# Substitutions in a nanobody against a DUF1659 protein

A site that combines greasy side chains with a polar loop asks two things of a binder: close nonpolar packing, and hydrogen bonds to replace those the loop makes with water. The target here, a DUF1659 domain-containing protein from Bacillaceae, posed that problem. Its Val47, Ala50, Leu51 and Leu54 lay on a helix, beside Phe32 on a strand and a loop running from Asn33 through Lys36.

Target sequence: MAQSLIQQSQLRLVFEVGTDEAGKPMYRRKSFNNMKVTATPEQLLAVSQALASLQTYPLAQIERSDMHFITN

Starting nanobody: QVQLQESGGGLVQAGGSLRLSCAASGRTSDIFYVGWYRQAPGKERELVATIVIDLGTDYADSVRGRFTIARDNAKNTVYLQMNSLNPEDTAVYYCNAATYDSRTGKASSYWGQGTQVTVSS

Predicted complex (target, then binder):
Amino acid sequence: MAQSLIQQSQLRLVFEVGTDEAGKPMYRRKSFNNMKVTATPEQLLAVSQALASLQTYPLAQIERSDMHFITN
Amino acid sequence: QVQLQESGGGLVQAGGSLRLSCAASGRTSDIFYVGWYRQAPGKERELVATIVIDLGTDYADSVRGRFTIARDNAKNTVYLQMNSLNPEDTAVYYCNAATYDSRTGKASSYWGQGTQVTVSS
């Protein structure tokens, strides 16, 4: 029987940092690769908003990426 | 208000280890983020390691696997354990802490004075 084992959680903050010559938005990402796998969406939202308050670029998106091992 | 005091720097041989401490005092309960930065002569200050309190850590690629950031809740202190040091790690190391006041939505950032780390070849 196969199992899925969560291995790592990554938080990514996406900031809109300007526009290019064609008028398309430009983005900068800041990643935190060793988040607790038990972190809740509420905790991640709160910390992301607090981090965004340290600078002036708008926070466009908050992403969570989880890596799982698949095993027997 | 938060005050930060770094300690633990010094001279060490290549391959050696040091542990830096960042002790916080004042209104420390609002601290949500601590970062260690370093600045070598003639270079810009660069981020080395971060801890988001109670949630996670991250590291610059140049130190990943060699440095570890950790918090001692009982002492309001964040440590940077530096192993396998090499001369490129020579710099002044600074502690940075950020606070967030959820009532006002305001964030603030505080810096320590820095501690010199020198790695001899």
């Amino acid at each position: 029987m196969a199992q899925s084992l969560i291995q790592q959680s990554q938080l990514r903050l996406v900031f809109e940092v300007g526009t290019d010559e064609a008028g398309k938005p430009m983005y900068r990402r800041k990643s935190f690769n060793n988040m607790k796998v038990t972190a809740t969406p509420e905790q991640l939202l709160a910390v992301s908003q607090a981090l965004a308050s340290l600078q002036t670029y708008p926070l466009a998106q908050i992403e969570r990426s989880d890596m799982h091992f698949i095993t027997n | 208000q938060v005050q930060l005091q770094e300690s633990g720097g010094g001279l060490v041989q290549a391959g050696g280890s040091l542990r830096l401490s960042c002790a916080a005092s004042g209104r420390t309960s609002d601290i949500f983020y601590v970062g260690w930065y370093r600045q070598a002569p003639g270079k810009e200050r660069e981020l080395v390691a971060t801890i988001v309190i109670d949630l996670g850590t991250d590291y610059a690629d140049s130190v990943r696997g060699r440095f570890t950031i950790a918090r001692d809740n009982a002492k309001n202190t964040v440590y940077l354990q530096m192993n396998s040091l090499n001369p490129e790690d020579t710099a002044v190391y600074y502690c940075n802490a950020a606070t967030y006041d959820s009532r006002t939505g305001k964030a603030s950032s505080y810096w320590g004075q820095g501690t010199q780390v020198t790695v001899s070849s």

All structures and binding outcomes here were computed, and none was measured in an experiment. Residues are numbered sequentially along each chain, without an antibody numbering scheme.

At the start, the binder's CDR1 and CDR3 rested on the target helix, while CDR2 ran along the target loop and also reached the helix. Each mutant was made from the best design so far, called the parent, and compared with it. Every substitution was in the binder.

## G56N/G105Q

Judged against the parent, G56N/G105Q conferred diminished predicted binding. Binder Gly56 in CDR2 had only grazed target Asn34 and Met35, and Gly105 in CDR3 had made no lasting contact. The mutant could not be docked with confidence. Either new amide might have crowded its surroundings or restricted the backbone, but their effects could not be separated.

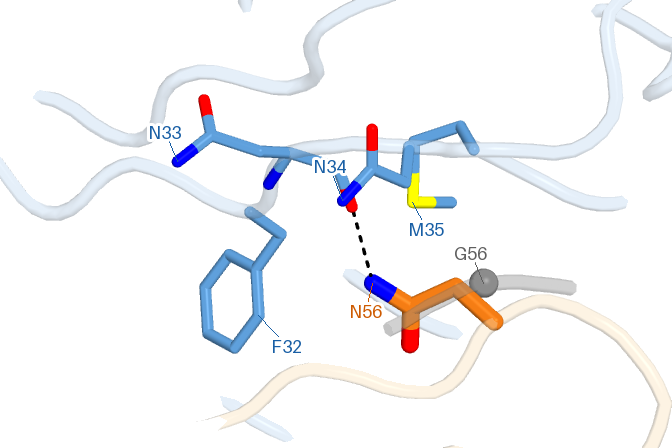
G56N near target Phe32, Asn33, Asn34 and Met35, with the old side chain in gray, the new one in orange and target residues in blue. The close-ups each come from a single predicted structure, whose polar contacts are dashed; the text goes by what most predictions agree on, which may be fewer bonds.

## L55W

For L55W, predicted affinity was diminished versus the parent. Binder Leu55 in CDR2 had packed against target Met35, Gln43 and Val47 while its backbone hydrogen-bonded to that of Lys36. No reliable complex emerged with tryptophan. Its rigid indole was probably too large to fit while keeping the two backbones together.

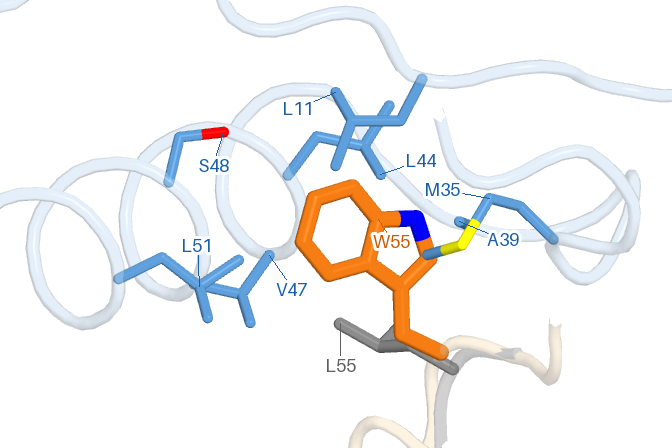
L55W laid onto the parent's pose, among target Leu11, Met35, Val47 and Leu51.

## V52Y

With V52Y introduced, the binder's modelled affinity fell. Its Val52, in CDR2, had sat against target Phe32 and Val47, and the mutant's placement was uncertain. Tyrosine brought a stiff ring and a hydroxyl, either of which might have suited this nonpolar patch poorly.

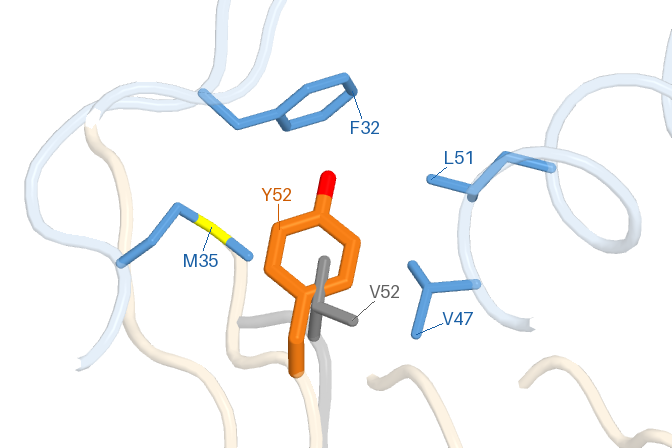
V52Y beside target Phe32, Met35, Val47 and Leu51.

## A98W

The A98W mutant's predicted affinity decreased. Binder Ala98 in CDR3 had touched target Leu54 with its methyl group, whereas the tryptophan version found no convincing pose. Where alanine already reached the target, there may have been little room for an indole.

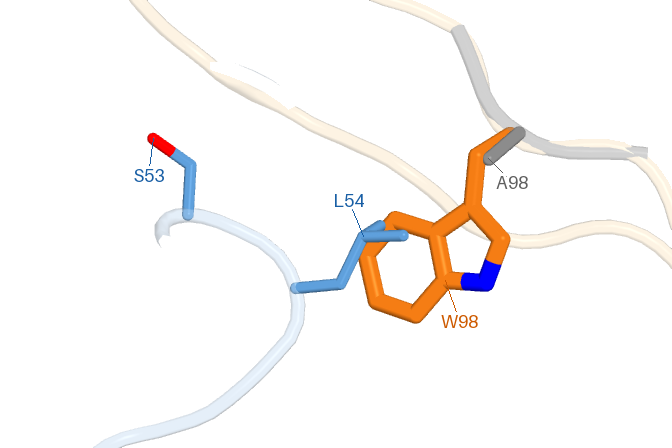
A98W laid onto the parent's pose, near target Ser53 and Leu54.

## G56V/T57I

Compared with the parent, G56V/T57I made little difference to predicted binding. Binder Val56 packed against target Phe32 and Met35, going beyond glycine's glancing contact. Ile57 kept threonine's hydrogen bonds to target Asn34, which used the binder's backbone and so needed no hydroxyl.

Meanwhile, binder Val52 lost contact with target Phe32, and binder Leu55 with Met35 and Val47. The new packing seemed merely to replace the old, and neither substitution was kept.

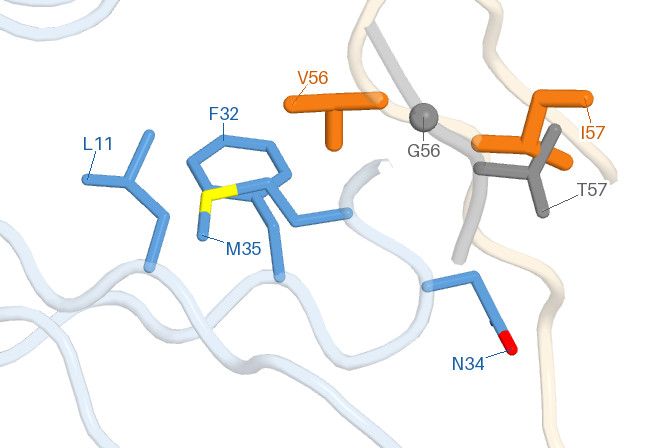
G56V/T57I with target Leu11, Phe32, Asn34 and Met35.

## G56R/D58T

G56R/D58T left predicted affinity below the parent's, with no dependable binding pose. Binder Gly56 had brushed the target loop, while Asp58 had packed against target Phe32 and Asn33 and hydrogen-bonded to Asn33. Burying a long, charged arginine could have been costly, as could losing the carboxylate, so neither could be singled out.

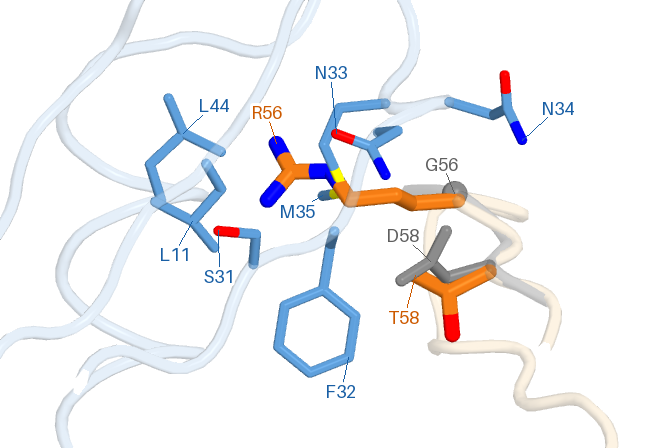
G56R/D58T laid onto the parent's pose, alongside target Phe32, Asn33, Asn34 and Met35.

## D58V

With D58V alone, computed affinity dropped, and the binder could not be placed reliably. Valine could offer nonpolar surface to target Phe32, but its side chain could not hydrogen-bond to Asn33 as aspartate's could. This suggested that the polar contact mattered, and might also have explained part of the preceding result.

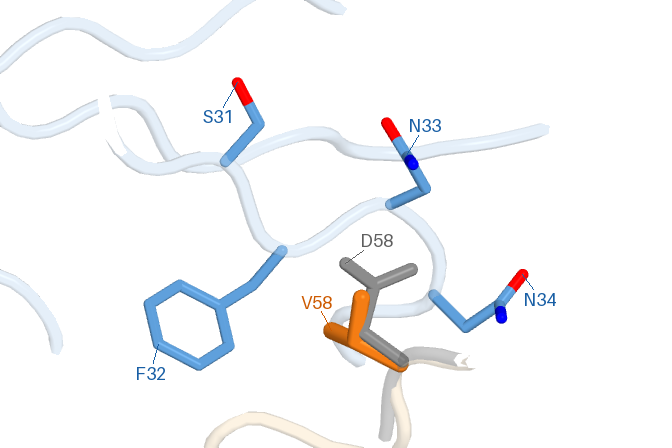
D58V laid onto the parent's pose, beside target Ser31, Phe32, Asn33 and Asn34.

## T57M

The T57M mutant's predicted affinity declined, and no trustworthy complex was obtained. Binder Thr57 had held target Asn34 through its backbone, which methionine shares, so the contacts did not explain the loss. Threonine and the isoleucine tolerated alongside Val56 are both β-branched, and perhaps favored an extended backbone more than methionine did.

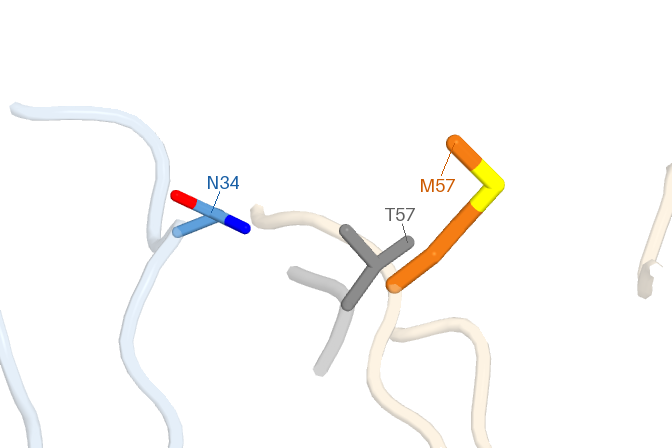
T57M next to target Asn34.

## A98Y

Relative to the parent, A98Y conferred weaker predicted binding. The small contact between binder Ala98 and target Leu54 gave way to an uncertain pose. Tyrosine thus behaved like tryptophan, supporting the inference that this position lacked room for a large ring.

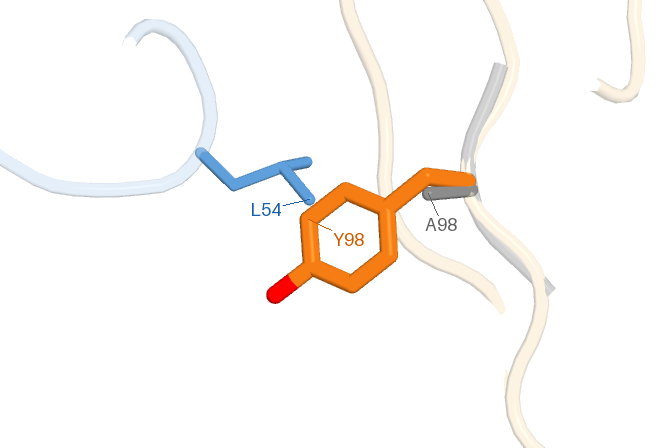
A98Y laid onto the parent's pose, near target Leu54.

## Y59L

For Y59L, expected affinity was lower than the parent's, and the docking was unreliable. Binder Tyr59 in CDR2 had only skimmed target Asn34, too little contact to account for the result. Its ring may instead have supported the nanobody's own structure.

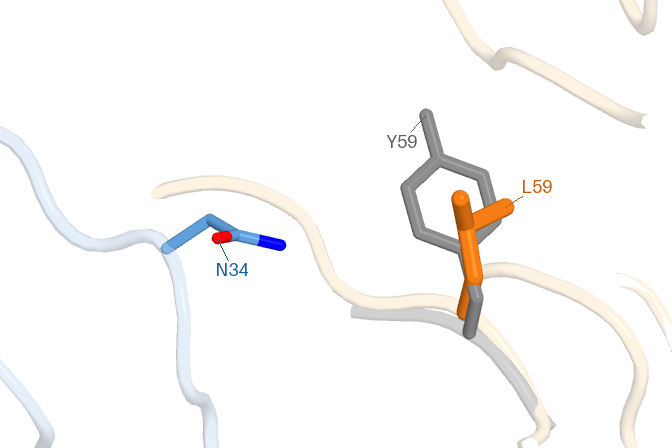
Y59L laid onto the parent's pose, near target Asn34.

## A107G

With A107G introduced, predicted affinity rose. Binder Ala107 in CDR3 had packed against target Leu54, whereas Gly107 made a backbone hydrogen bond to target Ser53. Removing the methyl group plausibly let the main chain approach or turn toward the serine, an exchange apparently worth the lost packing. This mutant became the parent.

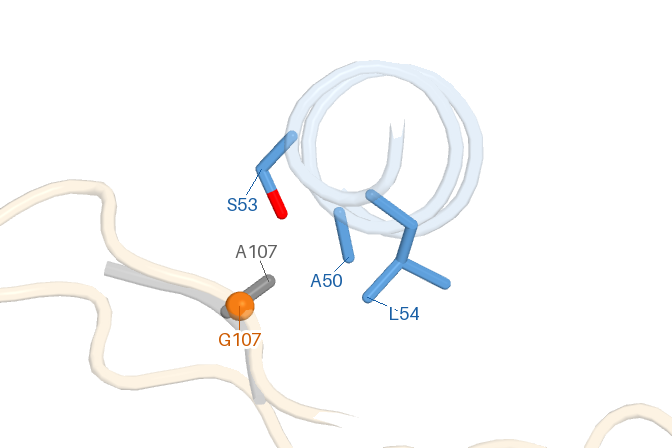
A107G beside target Ala50, Ser53 and Leu54.

## T104S

The T104S mutant's predicted affinity was roughly maintained. Neither threonine nor serine at this CDR3 position made persistent contact with the target, consistent with a methyl group that contributed little. The parent kept Thr104.

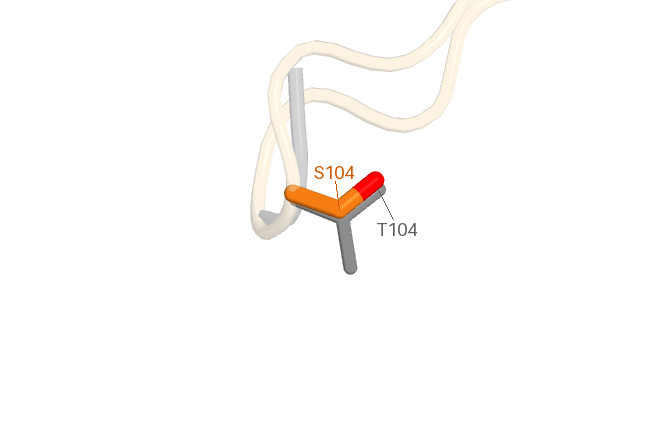
T104S, with no target residue close enough to be drawn.

## F32Y/Y100S

Judged against the parent, F32Y/Y100S conferred greatly diminished predicted binding and left no credible pose. In the parent, binder Phe32 in CDR1 had covered target Val47, Ala50, Leu51 and Leu54, while Tyr100 in CDR3 lay against Ala50 and Ser53. One substitution added a hydroxyl at a greasy surface, and the other removed a ring from the helix. Either or both could have caused the large loss.

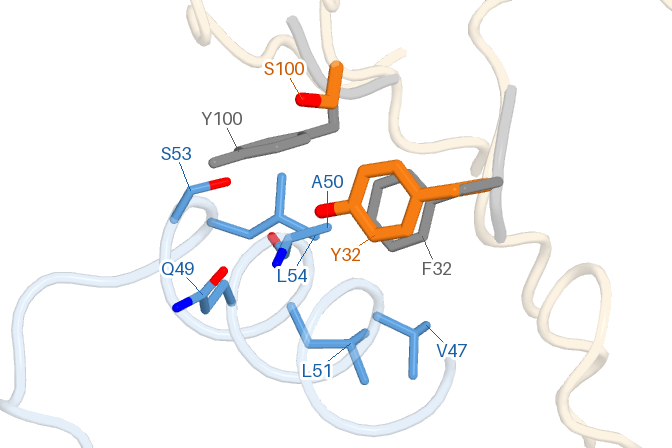
F32Y/Y100S laid onto the parent's pose, against target Val47, Ala50, Leu51, Ser53 and Leu54.

## D54N/K106R

For D54N/K106R, predicted affinity improved over the parent. Binder Asp54 in CDR2 had made a backbone hydrogen bond to target Lys36. Asn54 bonded to that residue backbone to backbone and also packed against Gln43. In CDR3, Arg106 only grazed target Ser53, as lysine had.

The pose shifted as well. Binder Val52 moved from target Phe32 and Val47 to Leu51, binder Ile53 picked up Val47, and binder Leu55 reached Leu11, while binder Phe32 lost Val47. The contacts pointed toward position 54, though this pair alone could not settle the credit. Both substitutions entered the parent.

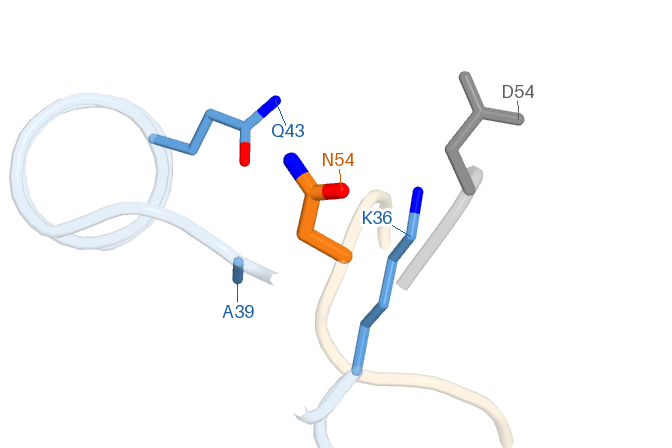
D54N near target Lys36, Ala39 and Gln43, with the old binder laid onto the new pose.

## N54D

With N54D restoring aspartate and Arg106 left in place, modelled affinity fell. Binder Asp54 kept a backbone hydrogen bond to target Lys36 but lost the packing on Gln43, and the pose shifted again. Binder Leu55 took over the backbone pairing with Lys36 and touched Met35 instead of Leu11. Binder Val52 moved from target Leu51 back to Val47, which Ile53 released.

This reversal isolated a benefit from Asn54, which the parent retained. A neutral amide may have been easier to shield from water than a carboxylate, despite the nearby lysine.

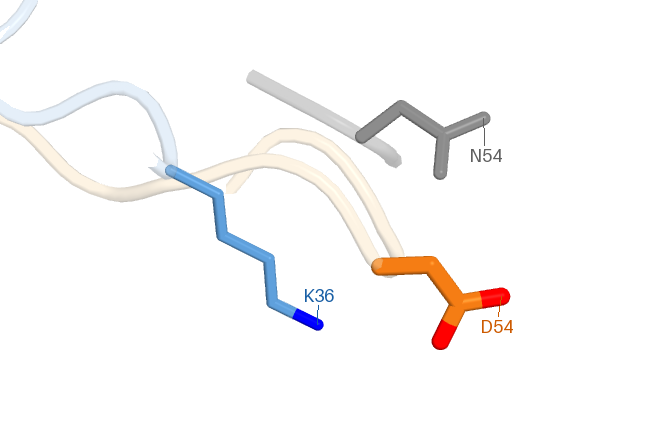
N54D near target Lys36, with the old binder laid onto the new pose.

## V52L

The V52L mutant's predicted affinity increased. Binder Val52 had touched only target Leu51 in this parent, but Leu52 reached Phe32, Met35, Val47 and Leu51. Leucine's extra carbon and flexibility apparently filled the space between strand, loop and helix without the ring or hydroxyl of tyrosine, which had been tried in the starting design.

Nearby, binder Leu55 resumed the backbone pairing with target Lys36 and packed on Gln43, while Asn54 kept a backbone hydrogen bond to Lys36. The contacts of binder Ile53 with Val47 and of Leu55 with Leu11 disappeared. V52L was carried forward.

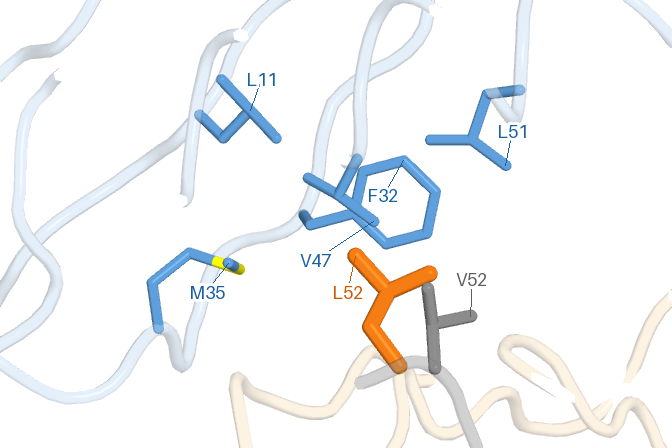
V52L among target Leu11, Phe32, Met35, Val47 and Leu51.

## The resulting design

The best design combined V52L/D54N/K106R/A107G. It was predicted to bind far better than the starting nanobody, through a confidently modelled interface.

Final sequence: QVQLQESGGGLVQAGGSLRLSCAASGRTSDIFYVGWYRQAPGKERELVATILINLGTDYADSVRGRFTIARDNAKNTVYLQMNSLNPEDTAVYYCNAATYDSRTGRGSSYWGQGTQVTVSS

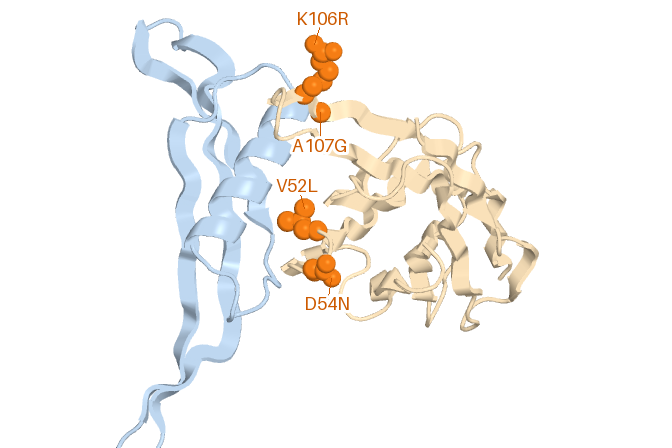
The whole final complex, with the target in pale blue, the binder in pale orange and side chains that differ from the start as orange spheres.

## What the predictions favored at this site

On the target's nonpolar surface, the predictions favored closely fitted side chains: leucine at binder position 52 to span target Phe32, Met35, Val47 and Leu51, leucine at 55 against Gln43 and Val47, and alanine at 98 against Leu54. Binder Phe32 and Tyr100 covered the helix and appeared worth preserving, although they were only changed together.

Along the target loop, the predictions favored backbone hydrogen bonds from binder positions 54 and 55 to Lys36 and from 57 to Asn34. Neutral asparagine suited position 54, a β-branched residue seemed to suit 57, and aspartate at 58 supplied a polar partner for Asn33. On the helix, the preferred residue at binder position 107 was glycine, whose backbone reached target Ser53. Arg106 had no demonstrated benefit of its own.

The predictions argued against large aromatic residues at binder positions 52, 55 and 98, methionine at 57, valine at 58 and leucine at 59. Overall, they favored nonpolar side chains sized to the available space, with the binder's backbone close enough to hydrogen-bond to the target.